# Fitting a helical binder to mycothiol acetyltransferase

This site on a Bacteroidales mycothiol acetyltransferase mixes aromatic rings, prolines and valines with acidic side chains, and much of it is built from loops. A binder has to cover the greasy parts without leaving polar groups cut off from both water and a partner.

The target sequence: MINQLSIRELLPQEFPLMEEFMYESIHQPDPQNPYPKEVIYYPQVKIYWDNWGQERDDYCLVALVENRVAGAVWIRTFKGELRGFGYVDEQTPEVAIGLHEAYRNQGIGTQMMHQIINHMKEKGFRQVSLSITKGNPAIRLYERLGFKTIEENSEDFIMLMQLL

The starting minibinder, 81 residues long: MTIREARRRAFFILLELLRIVRAGDSEGYEEVLRAAEKAKEYLDSGSSKKSSLKDLEEAIEALREILERAKKKFEEKKKQQ

Predicted complex (target, then binder):
Amino acid sequence: MINQLSIRELLPQEFPLMEEFMYESIHQPDPQNPYPKEVIYYPQVKIYWDNWGQERDDYCLVALVENRVAGAVWIRTFKGELRGFGYVDEQTPEVAIGLHEAYRNQGIGTQMMHQIINHMKEKGFRQVSLSITKGNPAIRLYERLGFKTIEENSEDFIMLMQLL
Amino acid sequence: MTIREARRRAFFILLELLRIVRAGDSEGYEEVLRAAEKAKEYLDSGSSKKSSLKDLEEAIEALREILERAKKKFEEKKKQQ
């Protein structure tokens, strides 16, 4: 049961939480044997959260349940040499979402996604992409929201949603 | 295989190796740690050169062999515990 759910923009003093959000966004195939937290500092992952607020399109919504942070959804647009796993082009932000385990499967992720999608539509973005590991059950949520698989790699899919 | 696909594969191999190390495969621990450090080199976009694709493919295959051995030990420990 979700009591007192609120979703709001991440505050500047909360930017350090991006590290925690990034770790929570990584699909854990075996929750009893999780990836070490150090994985978020490798270049291919660090670019999703590093220097938060410095990129033009950076936008993050946090979900709070009974005034405790439950998770976040955020976008970043990549340019230059380093690119996210879901990269399409320099005009297409990638979206990421992380929820603490206790708050999953309660509709919070869906509500966060709706709000960040509305933000992107209001800002005039044409599309948004993401990477999702094979076996991650969140793929069903993304399909319901309107994401479609546009590329299959050995370990993940790249999905894309048209916003206009 | 392209350099982009090679780096993608190296990253996923690294993730799985790090998970096994965290789970405590003490008998293969140093080997897994060395494999994880080597996989990290392939993620560093500033370290690779044109000749590195062939080296990357060979290193990826070696890492896969290490991963397969580590996974077997990990699954055997799960059955014993």

Every structure and binding outcome here comes from computation, and none is measured. The binder's first helix makes most of the contacts, with help from the second. Each round modifies the best design so far, called the parent. Residues belong to the binder unless identified as the target's.

## Round 1: F12M/L15F

On the first helix, Phe12 rests against target Thr133, Glu155 and Asp156, and Leu15 against target Tyr35 and Val39. These substitutions reduce predicted engagement, so the starting design stays.

Phe15 additionally reaches target Tyr42 and Val45, while Met12 keeps only target Glu155. Losing one ring may cost more than adding the other returns.

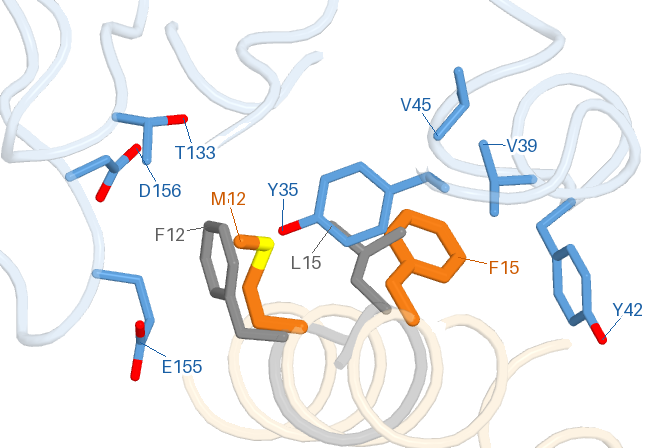
L15F and F12M near target Tyr35, Val39 and Glu155, with old side chains gray, new ones orange and target residues blue. In every panel, a dashed line is a polar contact in that particular model; a bond that most other predictions lack is treated as absent in the text.

## Round 2: R4Q/R8L/L14N/F74Y

Arg4 pairs with target Glu151, while Arg8 forms a salt bridge to target Asp156 and a hydrogen bond to the backbone of target Phe85. Leu14 touches target Tyr42, and Phe74, on the third helix, grazes target Asn33. Against the parent, this variant is predicted to bind far more weakly and is dropped.

No reliable pose emerges. Leucine cannot make Arg8's polar bonds, which is one possible cause among several.

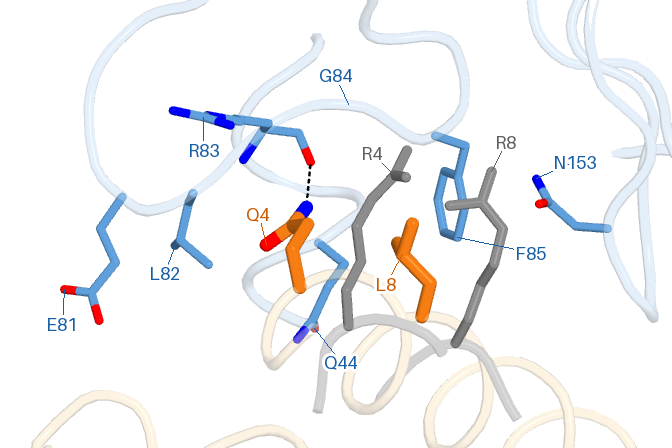
R8L and R4Q near target Arg83, Phe85 and Asn153.

## Round 3: R7K/L15K

Arg7 has no lasting target contact, and Leu15 lies against target Tyr35 and Val39. Predicted affinity rises, making this variant the parent.

Lys15 keeps target Tyr35, which gains a hydrogen bond from Glu16, and Phe11 reaches target Tyr42. Lysine may suit this spot by laying its carbons against the ring while its charge stays in water, though R7K could also contribute.

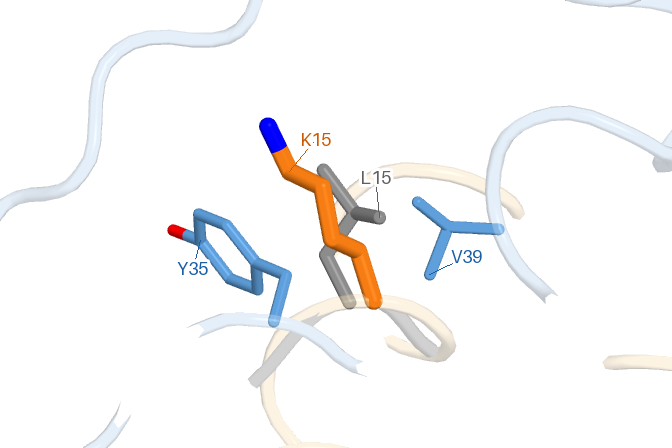
L15K beside target Tyr35 and Val39.

## Round 4: R9E/F12R/L43I/S48A

Arg9 brushes target Ser154, and Phe12 covers target Phe85, Glu155 and Asp156. On the second helix, Leu43 meets target Tyr42 and Gln44, while Ser48 has no regular partner. The result is a large predicted affinity loss, and the parent stands.

The variant cannot be placed with confidence. Despite the nearby acids, position 12 may need a ring more than a positive charge.

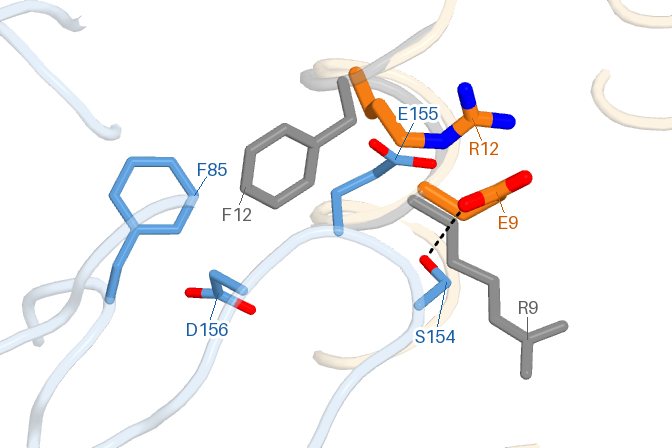
F12R and R9E near target Phe85, Ser154, Glu155 and Asp156.

## Round 5: R8A/F74Y

Arg8 links target Phe85 and Asp156, and Phe74 now leans on target Asn33. The modelled association is far weaker than the parent's, so neither substitution is kept.

There is no dependable pose. Alanine removes Arg8's polar bonds, a likely cause, but round 2 also contains F74Y, so the two effects remain entangled.

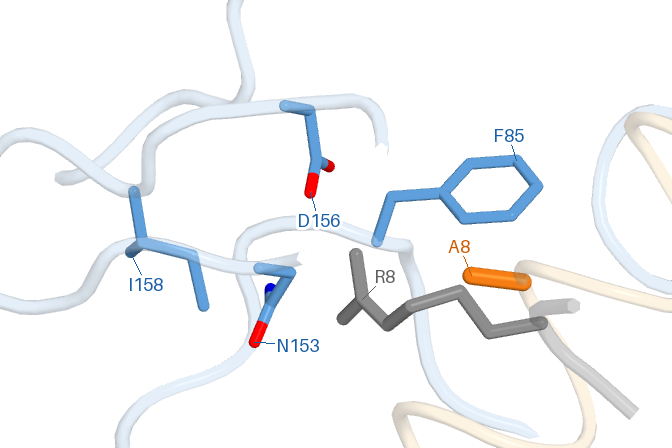
R8A beside target Phe85, Asn153 and Asp156.

## Round 6: R4H/A6I/R8K/D44L

Arg4 now sits near the like charge of target Arg83, and Arg8 holds target Phe85 and Asp156. Ala6 and Asp44 make no consistent contact. Predicted engagement improves, and all four substitutions carry forward.

Lys8 preserves both the backbone hydrogen bond and the salt bridge. His4, probably mostly neutral, rests on target Arg83, and Leu44 reaches target Tyr42 and Pro43. Reduced repulsion and added hydrophobic contact may both help.

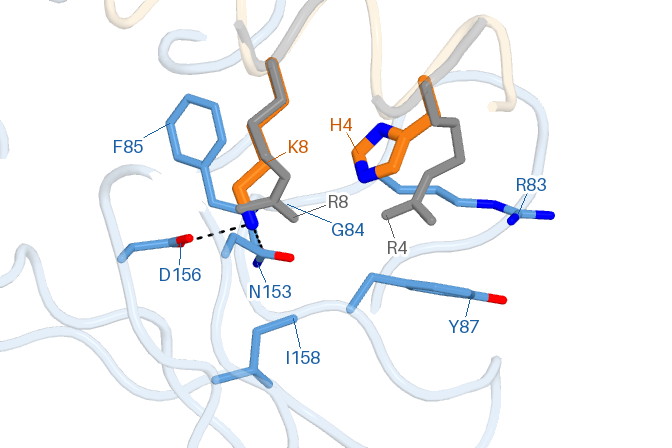
R8K and R4H near target Arg83, Phe85 and Asp156.

## Round 7: K15W/L18M/R22L/A23H

Lys15 touches target Tyr35, and Leu18 meets target Pro36 and Glu38. Arg22 hydrogen-bonds to the target backbone at Pro34 and Tyr35, while Ala23 skims target Asn33. The variant is expected to bind more weakly than the parent and is set aside.

Trp15 adds target Ile26, Met18 adds target Val39 and Tyr42, and His23 bonds to the backbone of target Pro34. Leu22, however, cannot make arginine's hydrogen bonds, and the extra bulk may not compensate.

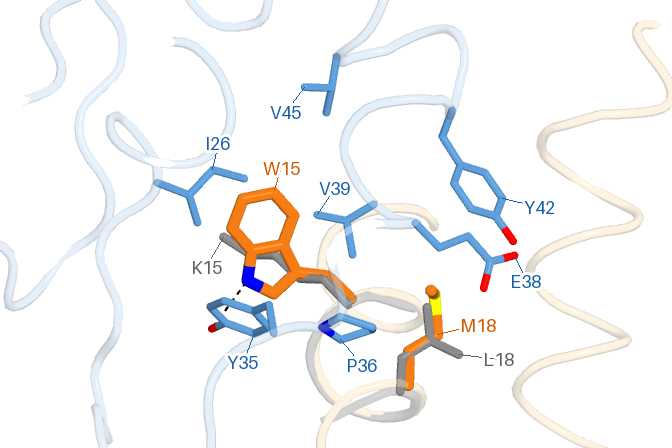
L18M and K15W near target Ile26, Tyr35, Pro36 and Tyr42.

## Round 8: E37D/K40N/S48K/S52P

On the second helix, Lys40 pairs with target Glu38 and touches target Tyr42. Glu37, Ser48 and the loop residue Ser52 lack stable target contacts. Computed affinity rises, and this variant becomes the parent.

Asp37 hydrogen-bonds to target Tyr42, and Asn40 to target Gln44. Lys48 only grazes target Glu81, and Pro52 stays off the interface. Elsewhere, Lys7 gains target Gln44 and Leu82, while Arg22 loses its backbone bonds. The shorter side chains at 37 and 40 may let the helices seat better.

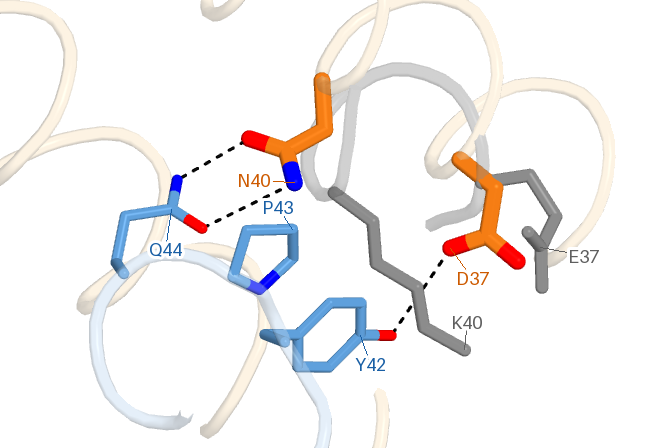
K40N and E37D near target Tyr42 and Gln44, with the old binder overlaid on the new pose.

## Round 9: R22A/S47A

Arg22 now rests on target Pro36 and pairs with target Glu38, while Ser47 hydrogen-bonds to target Glu81. The alanines bring a predicted affinity loss, so the parent remains.

Ala22 still touches target Pro36, but Ala47 scarcely reaches target Glu81. The missing polar bonds are a plausible explanation.

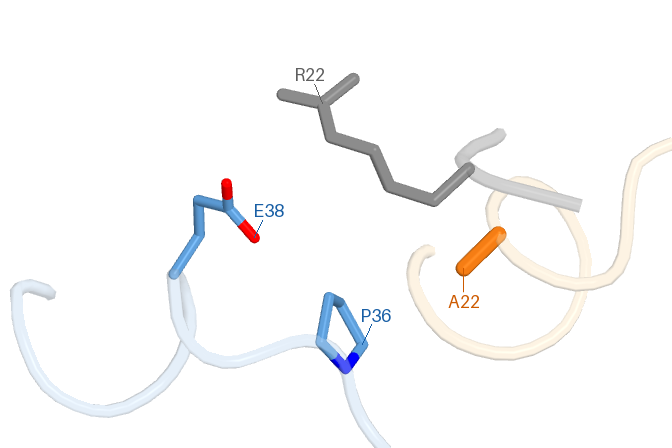
R22A beside target Pro36 and Glu38.

## Round 10: L33A/A62E

Neither Leu33, on the second helix, nor Ala62, on the third, holds a steady target contact. The modelled association is far weaker than the parent's, and the variant is discarded.

The new residues also stay off the target, yet Lys7 loses target Gln44 and Leu82, and Phe12 loses target Phe85. Direct contacts do not explain this; the binder's own helix packing may be disturbed.

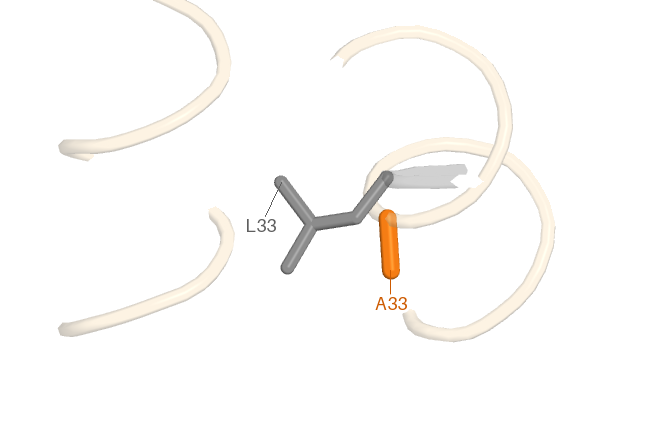
L33A, with the old binder overlaid on the new pose and no target residue close enough to draw.

## Round 11: E5D/K8I/F11L/L14Y

Glu5 brushes target Asn153, Lys8 holds target Phe85 and Asp156, and Leu14 touches target Tyr42. Phe11 nestles among target Val39, Tyr42, Gln44, Val45 and Phe85. Predicted engagement is sharply reduced, leaving the parent in place.

No trustworthy pose results. Isoleucine cannot form Lys8's salt bridge, and leucine may fill Phe11's space poorly.

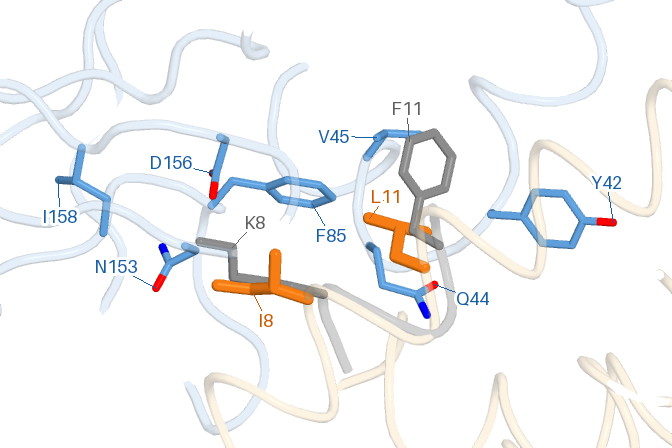
F11L and K8I near target Tyr42, Phe85 and Asp156, with the variant overlaid on the parent's pose.

## Round 12: F11D/F12I/L14H/L44P

Phe11 and Phe12 share target Phe85, Leu14 meets target Tyr42, and Leu44 lies against target Pro43, Gln44 and Leu82. Compared with the parent, the variant is predicted to bind much more weakly and is not kept.

Its placement is uncertain. Aspartate would put a charge in a largely hydrophobic patch, and proline could distort the second helix.

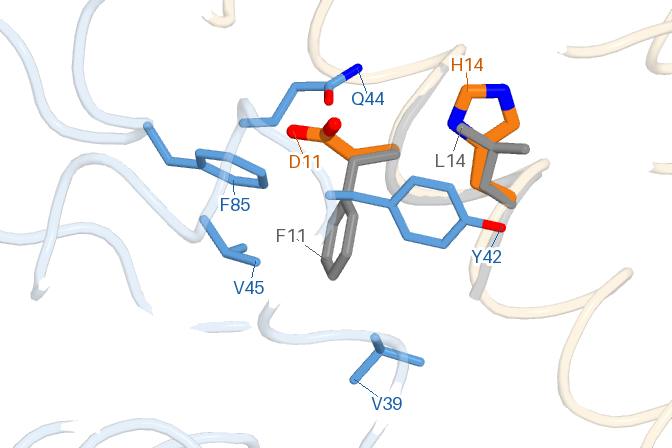
F11D and L14H near target Val39, Tyr42 and Phe85, with the variant overlaid on the parent's pose.

## Round 13: A10V/F12M/L18I/L44A

Ala10 skims target Gln44, and Phe12 covers target Phe85, Glu155 and Asp156. Leu18 meets target Pro36, Glu38 and Val39, and Leu44 meets target Pro43, Gln44 and Leu82. Expected affinity falls steeply, so the parent stays.

No clear pose is available to interpret. Valine and isoleucine branch near the backbone and may strain the helix, while Met12 and Ala44 probably offer less contact surface.

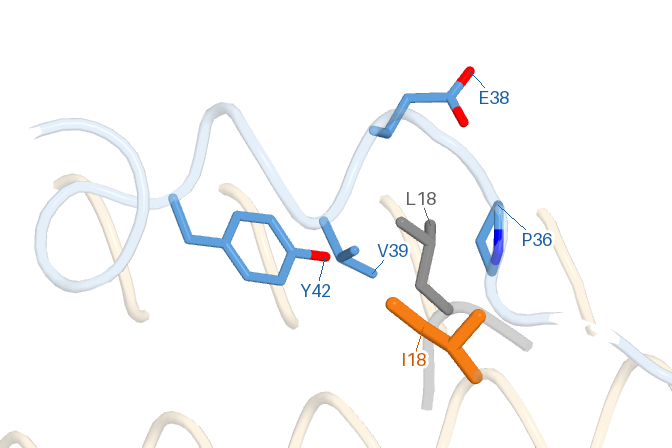
L18I beside target Pro36, Glu38 and Val39.

## Round 14: K8R/F12Y/L14M/K15L

Lys8 and Phe12 both engage target Phe85 and Asp156. Leu14 touches target Tyr42, and Lys15 touches target Tyr35 and Val39. The variant shows a large predicted affinity loss and is dropped.

The new side chains keep those partners, and Tyr12 even hydrogen-bonds to target Asp156. Local contacts therefore explain little. Lys7 loses target Gln44 and Leu82, and Phe11 loses target Val39, suggesting a shifted helix.

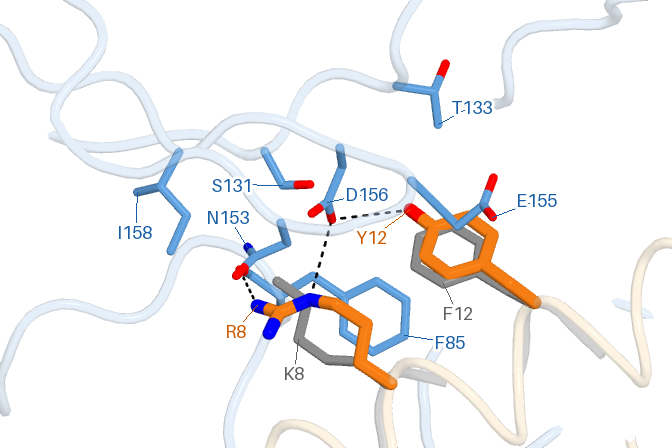
F12Y and K8R near target Phe85, Thr133 and Asp156.

## Round 15: E5S/K8F

Glu5 lightly contacts target Asn153, while Lys8 bonds to target Asp156 and the backbone of target Phe85. The computed association is far weaker than the parent's, and nothing carries forward.

The variant has no convincing pose. Since Glu5 touches so little, the likelier cause is phenylalanine's inability to replace lysine's polar bonds.

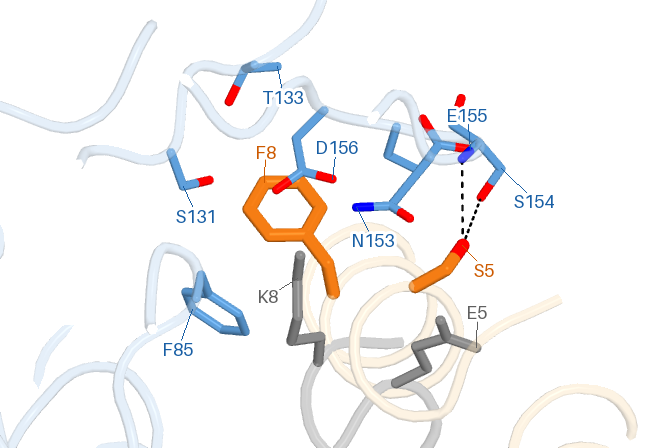
K8F and E5S near target Phe85, Asn153 and Asp156.

## Round 16: K8F/F12A/R22K/L44D

Lys8 and Phe12 meet target Phe85 and Asp156, Arg22 pairs with target Glu38, and Leu44 covers target Pro43, Gln44 and Leu82. Predicted engagement is greatly reduced, and the parent is retained.

No pose is reliable. Losing the charge at 8, the ring at 12 and the hydrophobic side chain at 44 could each contribute.

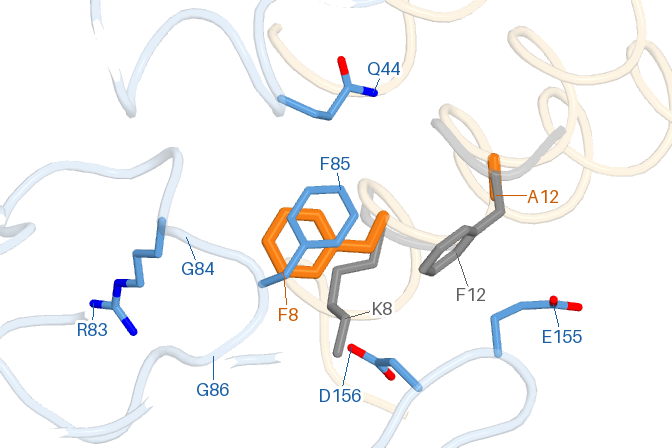
K8F and F12A near target Phe85, Glu155 and Asp156, with the variant overlaid on the parent's pose.

## What this target wants

The best design comes from round 8 and is predicted to bind far better than the start, with a confidently modelled interface. It carries R4H/A6I/R7K/R8K/L15K/E37D/K40N/D44L/S48K/S52P.

Its sequence: MTIHEIKKRAFFILKELLRIVRAGDSEGYEEVLRAADKANEYLLSGSKKKSPLKDLEEAIEALREILERAKKKFEEKKKQQ

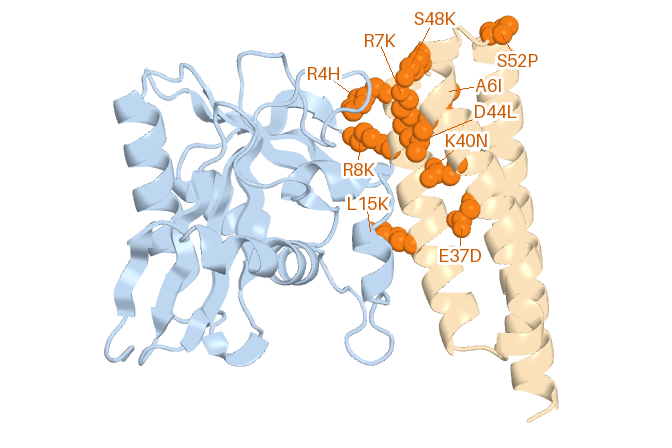
The final complex, with the target pale blue, the binder pale orange and side chains that differ from the start as orange spheres.

Because substitutions always come in groups, each position's preference is an inference. On the first helix, the predictions favor lysine or arginine at 8, linking target Asp156 to the backbone of target Phe85. They favor phenylalanine at 11, amid target Val39, Tyr42, Val45 and Phe85, and again at 12. Leucines at 14 and 18 extend the hydrophobic face, while Lys15 and Glu16 meet target Tyr35 and Arg22 pairs with target Glu38. Histidine at 4 appears to suit target Arg83.

On the second helix, they favor short hydrogen-bonding residues at 37, 40 and 47, facing target Tyr42, Gln44 and Glu81 respectively, and leucine at 44.

They argue against nonpolar residues at 8, replacing either central phenylalanine, and adding bulk merely to gain contacts. They also favor leaving Leu33 and Ala62 alone, since residues away from the target may hold the binding face in shape.